Substitutions in a minibinder against a bacterial phytanoyl-CoA dioxygenase

Target sequence: MKPNGLGTFPVRFPSPDEPGDVGWHVDASFGTDNPDFMQWRVNVKSRGRALLMLFLFSDVGELDAPTKVRKGSHRAIARQLLPAGEDGLTLGELAADGFASTAGCEEVLATGEAGTVYLCHPFLVHSAQPHRGTRPRFMAQPALLPKGEFDPALPPSPVQIAIRRAIGMEL

Starting binder sequence: SDYFFEFDFSFGSSYGSYDSEDLDDDDPSLRIRLFQSNGKVRVKFKNVNDEEWTETPEEFDAEELDLYFLIKFKIDLS

Here is the predicted structure of the unmutated complex.
């Protein structure tokens, strides 16, 4: 399985078994040529990732393995990343305490009818879930890279604004 | 400009190939824009064969977006 959040499980079937991909994580944005995805990195600028996107191609109910998301968790992740500077942190470093800083966030299940889209901050902590329903789940999590380098002379993107608000830096 | 993000992507021939490097700039399958209108953040989309953009009915405050950044809307993927 590719752990980079490319939606490598576009179809998930009902199963009594626990899938191997359950666990809280944030998608990495650079250092991805390393075969060990736990060494892939994230930094406070979110360089290399524009959004986290969840596309539902089938109706997804609460038992149909919806992605679960810690709403607002991007803020705590941004604060955790700030002191690490441009080098950022690896996924292993970010996950070291089980994402404890985000444990108080509301959990939201990414349910909906076919055609539903969730657009999410790239720092949102999320997890796959087992399928305990009755119908196959079809979904995708495509990676979205920004078209160009971050240019501080241009207005900040909504993703950048949200990071700045979380860390207390003003525009 | 009215636009926060403008992005294109293709669902391709398999869902496992959504890497942005696989999004050939020749013919994206879907375009989505997140934009401001009348102080609200809104979403519009355009399938590859559409002549016109379709706005979704959802609206979000920019401050609410900053705090939660989890927005849900529905598009026609046909």

All structures and changes in binding described here were predicted by computer, and none were measured experimentally.

Design 1 made F5W, I32V, Y68D and L70Y in the starting binder. F5 had contacted target L51 and S157–V159, I32 target F55, Y68 target K71, and L70 target V108, Y118, C120 and L124. The design underperformed badly in silico. W5 and D68 kept their partners, but V32 lost F55 and Y70 retained only Y118. Lost hydrophobic packing was a plausible cause.

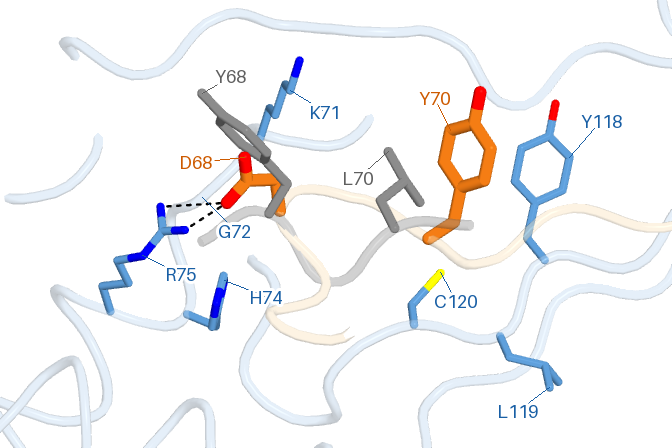
L70Y and Y68D near target K71, Y118 and C120, with old side chains gray, new ones orange and target residues blue. Each close-up shows one of several predicted models, with close polar atoms joined by dashes; some don't hold up in repeat predictions, and the text doesn't count them.

Design 2 combined D8Y, F9L, E63F and F69H. Binder D8 had grazed target L144 and K147, F9 had rested against target F55, and E63 had no stable partner. F69 had sat among target L51, H74, C120, H121, P158, V159 and A162, with a backbone hydrogen bond to H121. The modelled interaction became much weaker, and the binder could not be placed reliably. Polar histidine may have suited the largely nonpolar site around F69 poorly.

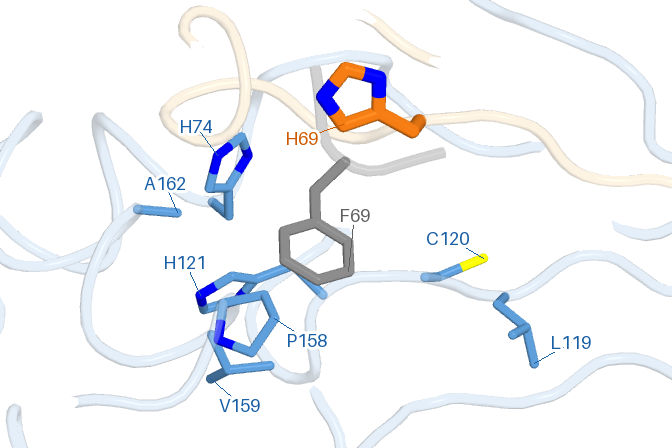
F69H overlaid on the parent complex, among target H74, H121, P158 and V159.

Design 3 carried F7M and D66Y. Binder F7 had touched target L51, M53, L119 and L144, while D66 had formed a salt bridge with target R165 and a hydrogen bond with H74. It fell far short of the parent sequence in silico. The binder moved, M7 lost L119, Y66 made no lasting contact, and F69 lost its bond to target H121. Removing the charge that paired with R165 may have loosened this region.

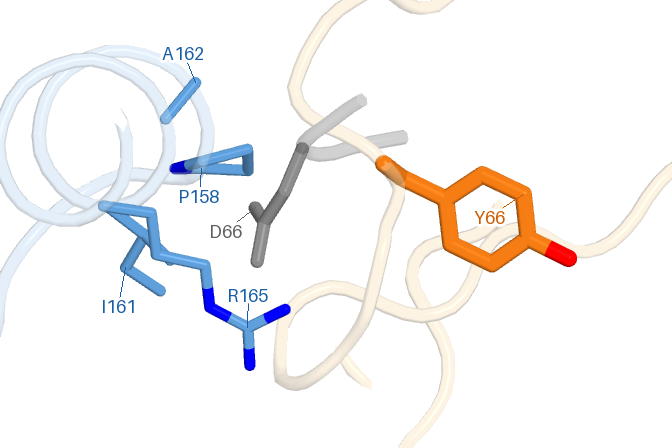
D66Y beside target P158, A162 and R165.

Design 4 introduced F11M and F73Q. Binder F11 had lain against target F55 and F57, and F73, on the fourth strand, against target V117 and L119. The modelled interaction weakened. In a shifted complex, M11 kept only F55, and Q73 held the backbone hydrogen bond to V117 but lost the side-chain packing. Both aromatic rings probably covered this nonpolar surface better than their replacements.

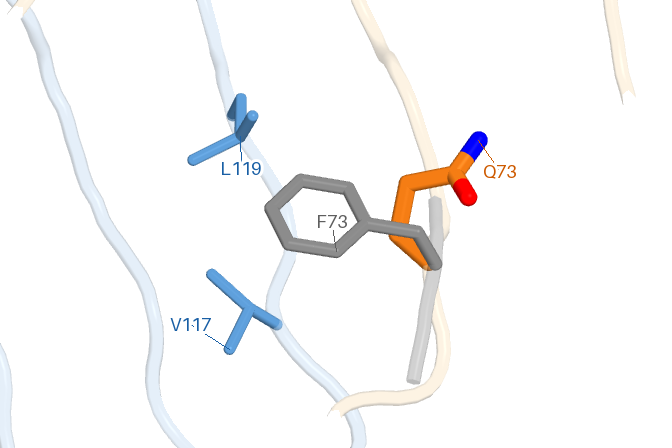
F73Q beside target V117 and L119.

Design 5 combined F7D, Y18T, Y68K and F73W. Binder F7 had occupied the target's L51/M53/L119/L144 patch, Y18 had touched target P142, Y68 target K71, and F73 target V117 and L119. It underperformed by a wide margin in silico. The binder was repositioned, all four positions lost those contacts, and D66 parted from target H74 and R165. Aspartate was likely a poor match for a hydrophobic patch, and tryptophan may have been too bulky at 73.

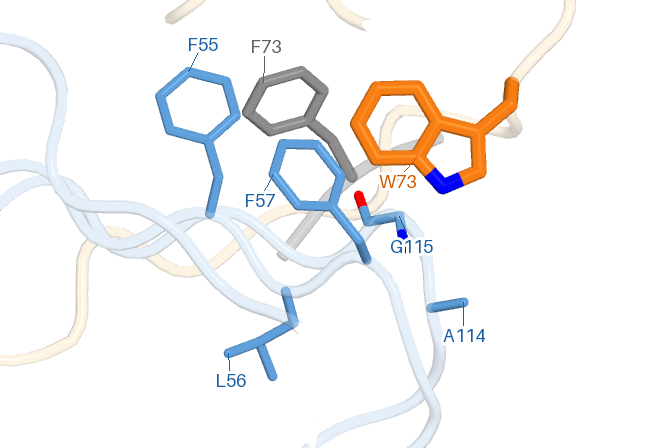
F73W near target F55, F57 and G115, with the old binder superimposed.

Design 6 made F5L, P28A, Y68F and F73I. Binder F5 had touched target L51 and S157–V159, P28 nothing consistently, Y68 target K71, and F73 target V117 and L119. The modelled interaction was much weaker. L5 kept only L51, F68 left K71, and D66 lost target R165. The backbone of I73 bonded to target G115 instead of V117, suggesting that the strand had slipped out of register.

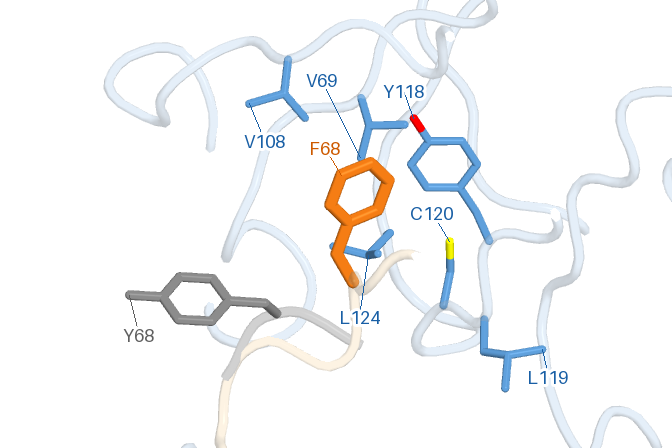
Y68F near target Y118, L119 and C120, with the old binder superimposed.

Design 7 carried F5L, F7I, S14A and I71L. Binder F5 and F7 had shared target L51, with F5 also reaching S157–V159 and F7 reaching M53, L119 and L144. S14 had no regular partner, and I71 had met target L119 through both backbone and side chain. This design outperformed the starting binder in silico and became the parent sequence.

With the binder repositioned, L5 touched target L51 and P158, I7 kept all of its predecessor's partners, and L71 kept the backbone bond. A14 brushed target P142, which binder F9 now also contacted. Smaller aliphatic side chains may have let the first strand settle better, but no single substitution could be credited.

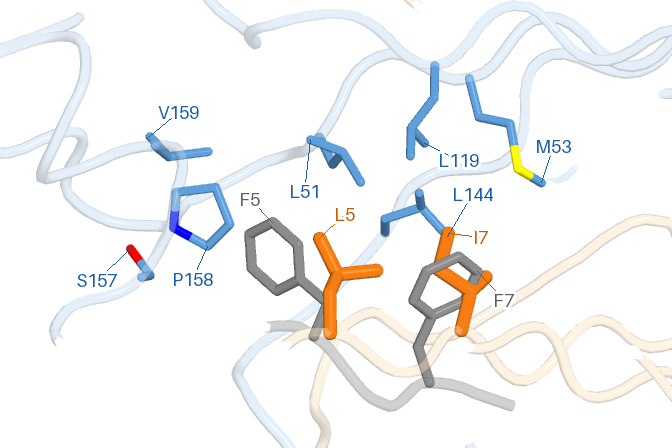
F7I and F5L against target L51, M53, L119, L144 and P158.

Design 8 added F4Y and L67K to the new parent sequence. Binder F4 had touched target P158, and L67 had skimmed target G72, H74 and R75. The modelled interaction was essentially unchanged, and neither substitution was kept. Both new residues had the same partners as before, suggesting that these positions could accommodate polar groups.

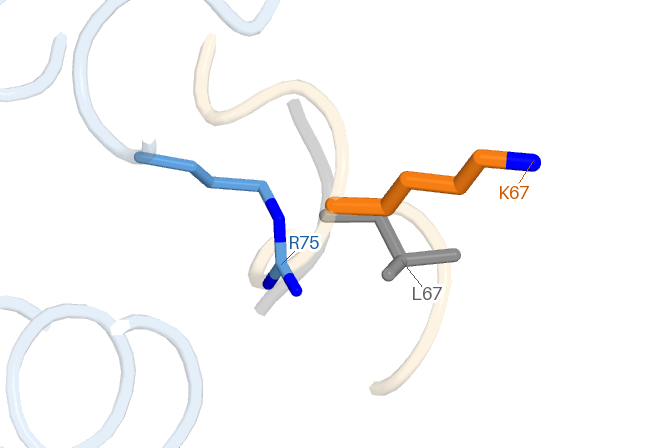
L67K beside target R75.

Design 9 combined L23M, L67M, L71Y and I75V. Binder L23 had no persistent contact, L67 lay lightly against target G72, H74 and R75, and the backbones of L71 and I75 bonded to target L119 and G115, respectively. It underperformed heavily in silico. The binder shifted and both hydrogen bonds disappeared, although Y71 still touched L119. The larger ring may have disturbed the strand pairing.

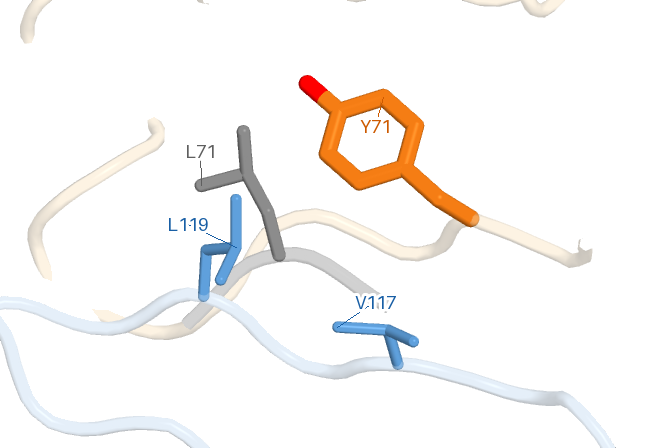
L71Y beside target V117 and L119, with the old binder superimposed.

Design 10 made L5A, A14Q, D66H and L67E. Binder L5 had contacted target L51 and P158, and D66 had paired with target R165. A14 had only brushed target P142, and L67 target G72, H74 and R75. The modelled interaction weakened sharply, leaving no dependable binding geometry. Less nonpolar bulk at 5 and removal of the charge at 66 could both have contributed.

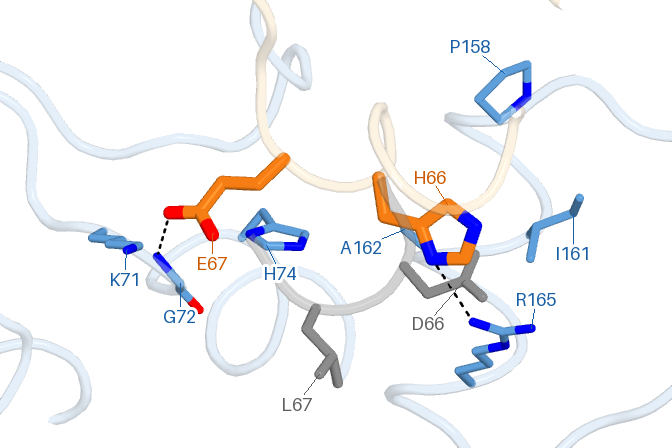
D66H and L67E near target K71, H74 and R165.

Design 11 introduced E21S and L34N. Binder E21 had grazed target K147, and L34, on the second strand, had touched target L119. In silico, it greatly underperformed the parent sequence. Neither new residue held a contact, and as the binder moved, its F4 lost target P158 and its F9 lost target M53 and P142. Asparagine may have disrupted hydrophobic packing that supported the neighboring strand.

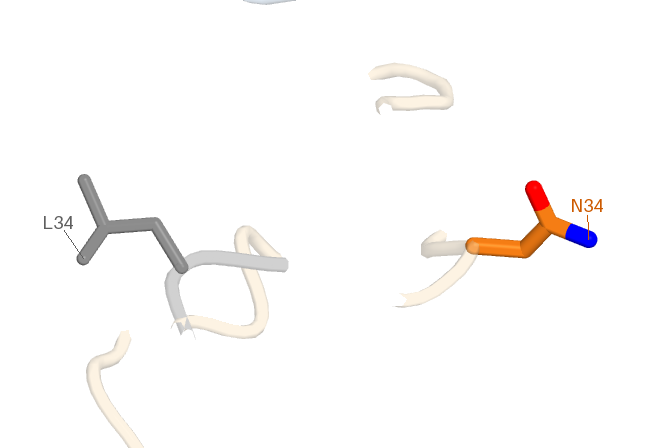
L34N with the old binder superimposed and no target residue close enough to draw.

Design 12 changed a binder loop with D19G and S20D. D19 had marginal contact with target K147, and S20 had no stable partner. It performed on a par with the parent sequence in silico and was not retained. Neither new residue engaged the target, consistent with a peripheral role for these positions.

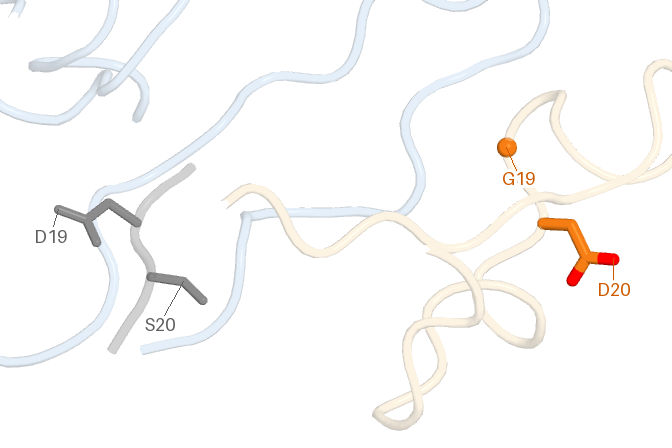
D19G and S20D with the old binder superimposed and no target residue close enough to draw.

Design 13 carried Y68R and F73E. Binder Y68 had rested against target K71, and F73 against target V117 and L119. The modelled interaction became far weaker, and no trustworthy placement emerged. Arginine would have brought like charges together at K71, while glutamate would have put a charge on a nonpolar surface. Either could have been responsible.

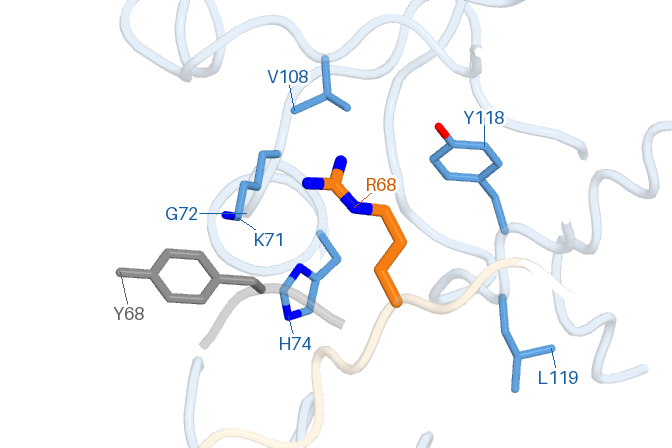
Y68R overlaid on the parent complex, near target K71, H74 and Y118.

Design 14 paired N47F with L67K. Binder N47, on the third strand, had no regular target contact, and L67 had skimmed target G72, H74 and R75. The modelled interaction grew stronger, and both substitutions entered the parent sequence. F47 remained without a target partner and K67 made only the same light contacts. Elsewhere, binder I75 regained target V117 and L70 lost target K71.

These contacts did not readily explain the gain. L67K had made no difference alongside F4Y, hinting at an indirect effect of F47, but N47F was not tested alone.

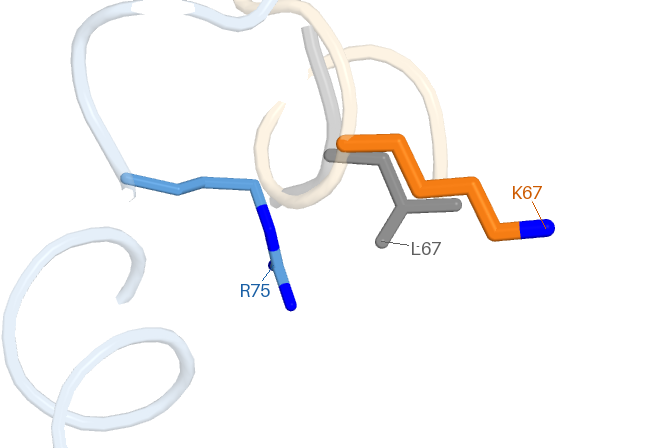
L67K beside target R75.

Design 15 made F9I and F73I. Binder F9 had spanned target M53, F55 and P142, and F73 had covered target V117 and L119. It underperformed markedly in silico, and its position on the target was uncertain. Both replacements were hydrophobic, so the reach or flat shape of at least one ring probably mattered.

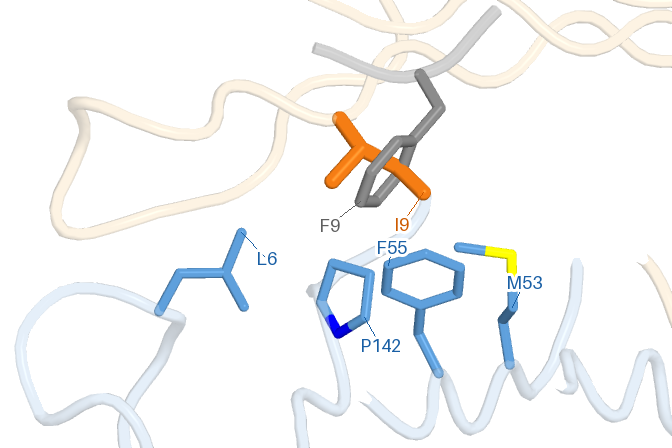
F9I beside target M53, F55 and P142.

Design 16 introduced S10N and S20E at two binder loop positions without lasting target contacts. The modelled interaction stayed about the same, and the parent sequence was retained. Neither replacement found a partner, which likely explained the tolerance.

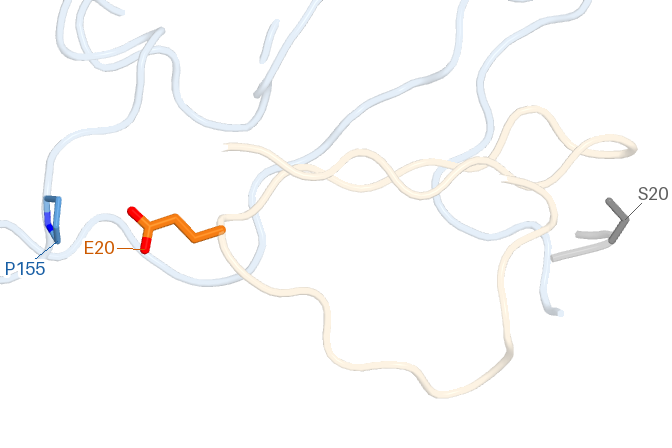
S20E near target P155, with the old binder superimposed.

Design 17 combined F9H, F11W, L34F and Y68D. Binder F9 had touched target M53, F55 and P142, F11 target F57, L34 target L119, and Y68 target K71. It underperformed substantially in silico. H9 kept only P142, W11 exchanged F57 for target L6, F55 and P142, and F34 stayed on L119, which binder F73 lost. D68 gained a salt bridge with K71, but this apparently could not offset the disturbed hydrophobic packing.

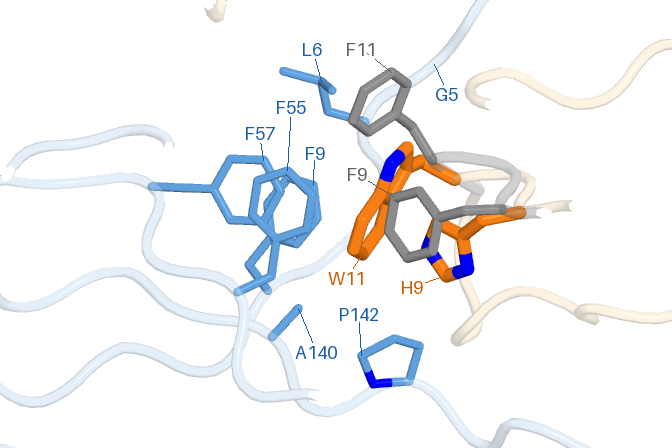
F9H and F11W among target L6, F55, F57 and P142.

Design 14 was the best overall, carrying F5L, F7I, S14A, N47F, L67K and I71L. It far outperformed the starting binder in silico, and its interface was predicted with confidence.

Final binder sequence: SDYFLEIDFSFGSAYGSYDSEDLDDDDPSLRIRLFQSNGKVRVKFKFVNDEEWTETPEEFDAEELDKYFLLKFKIDLS

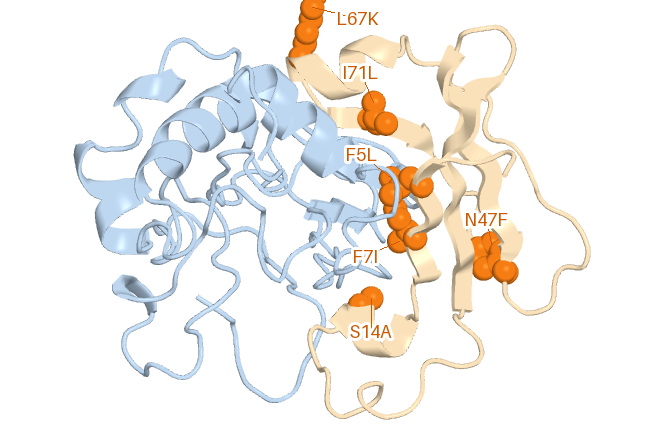
The final complex, with the target pale blue, the binder pale orange and side chains that differ from the start as orange spheres.

The predictions favored a binder strand paired with the target's backbone, with binder residues 69, 71, 73 and 75 bonding to target H121, L119, V117 and G115, respectively. Along it, they favored phenylalanine at 69 and 73 and leucine at 70 and 71. Binder D66 and K74 supplied complementary charges for target R165 and E113, as D8 did for K147, and Y68 lay against target K71.

The adjoining hydrophobic surface of the target, including L51, M53, F55, F57, L119 and P142, was best covered by aliphatic residues at binder positions 5, 7 and 34 and phenylalanines at 9 and 11. Binder positions 10, 19 and 20 tolerated the changes tried, and 67 accepted lysine.

The predictions disfavored designs with polar or charged residues at binder positions 7, 9, 34, 69 or 73, tyrosine at 70 or 71, or no aspartate at 66. Every design that replaced F9, Y68 or F73 also underperformed. Because substitutions always came in groups, these preferences at individual positions remained inferences.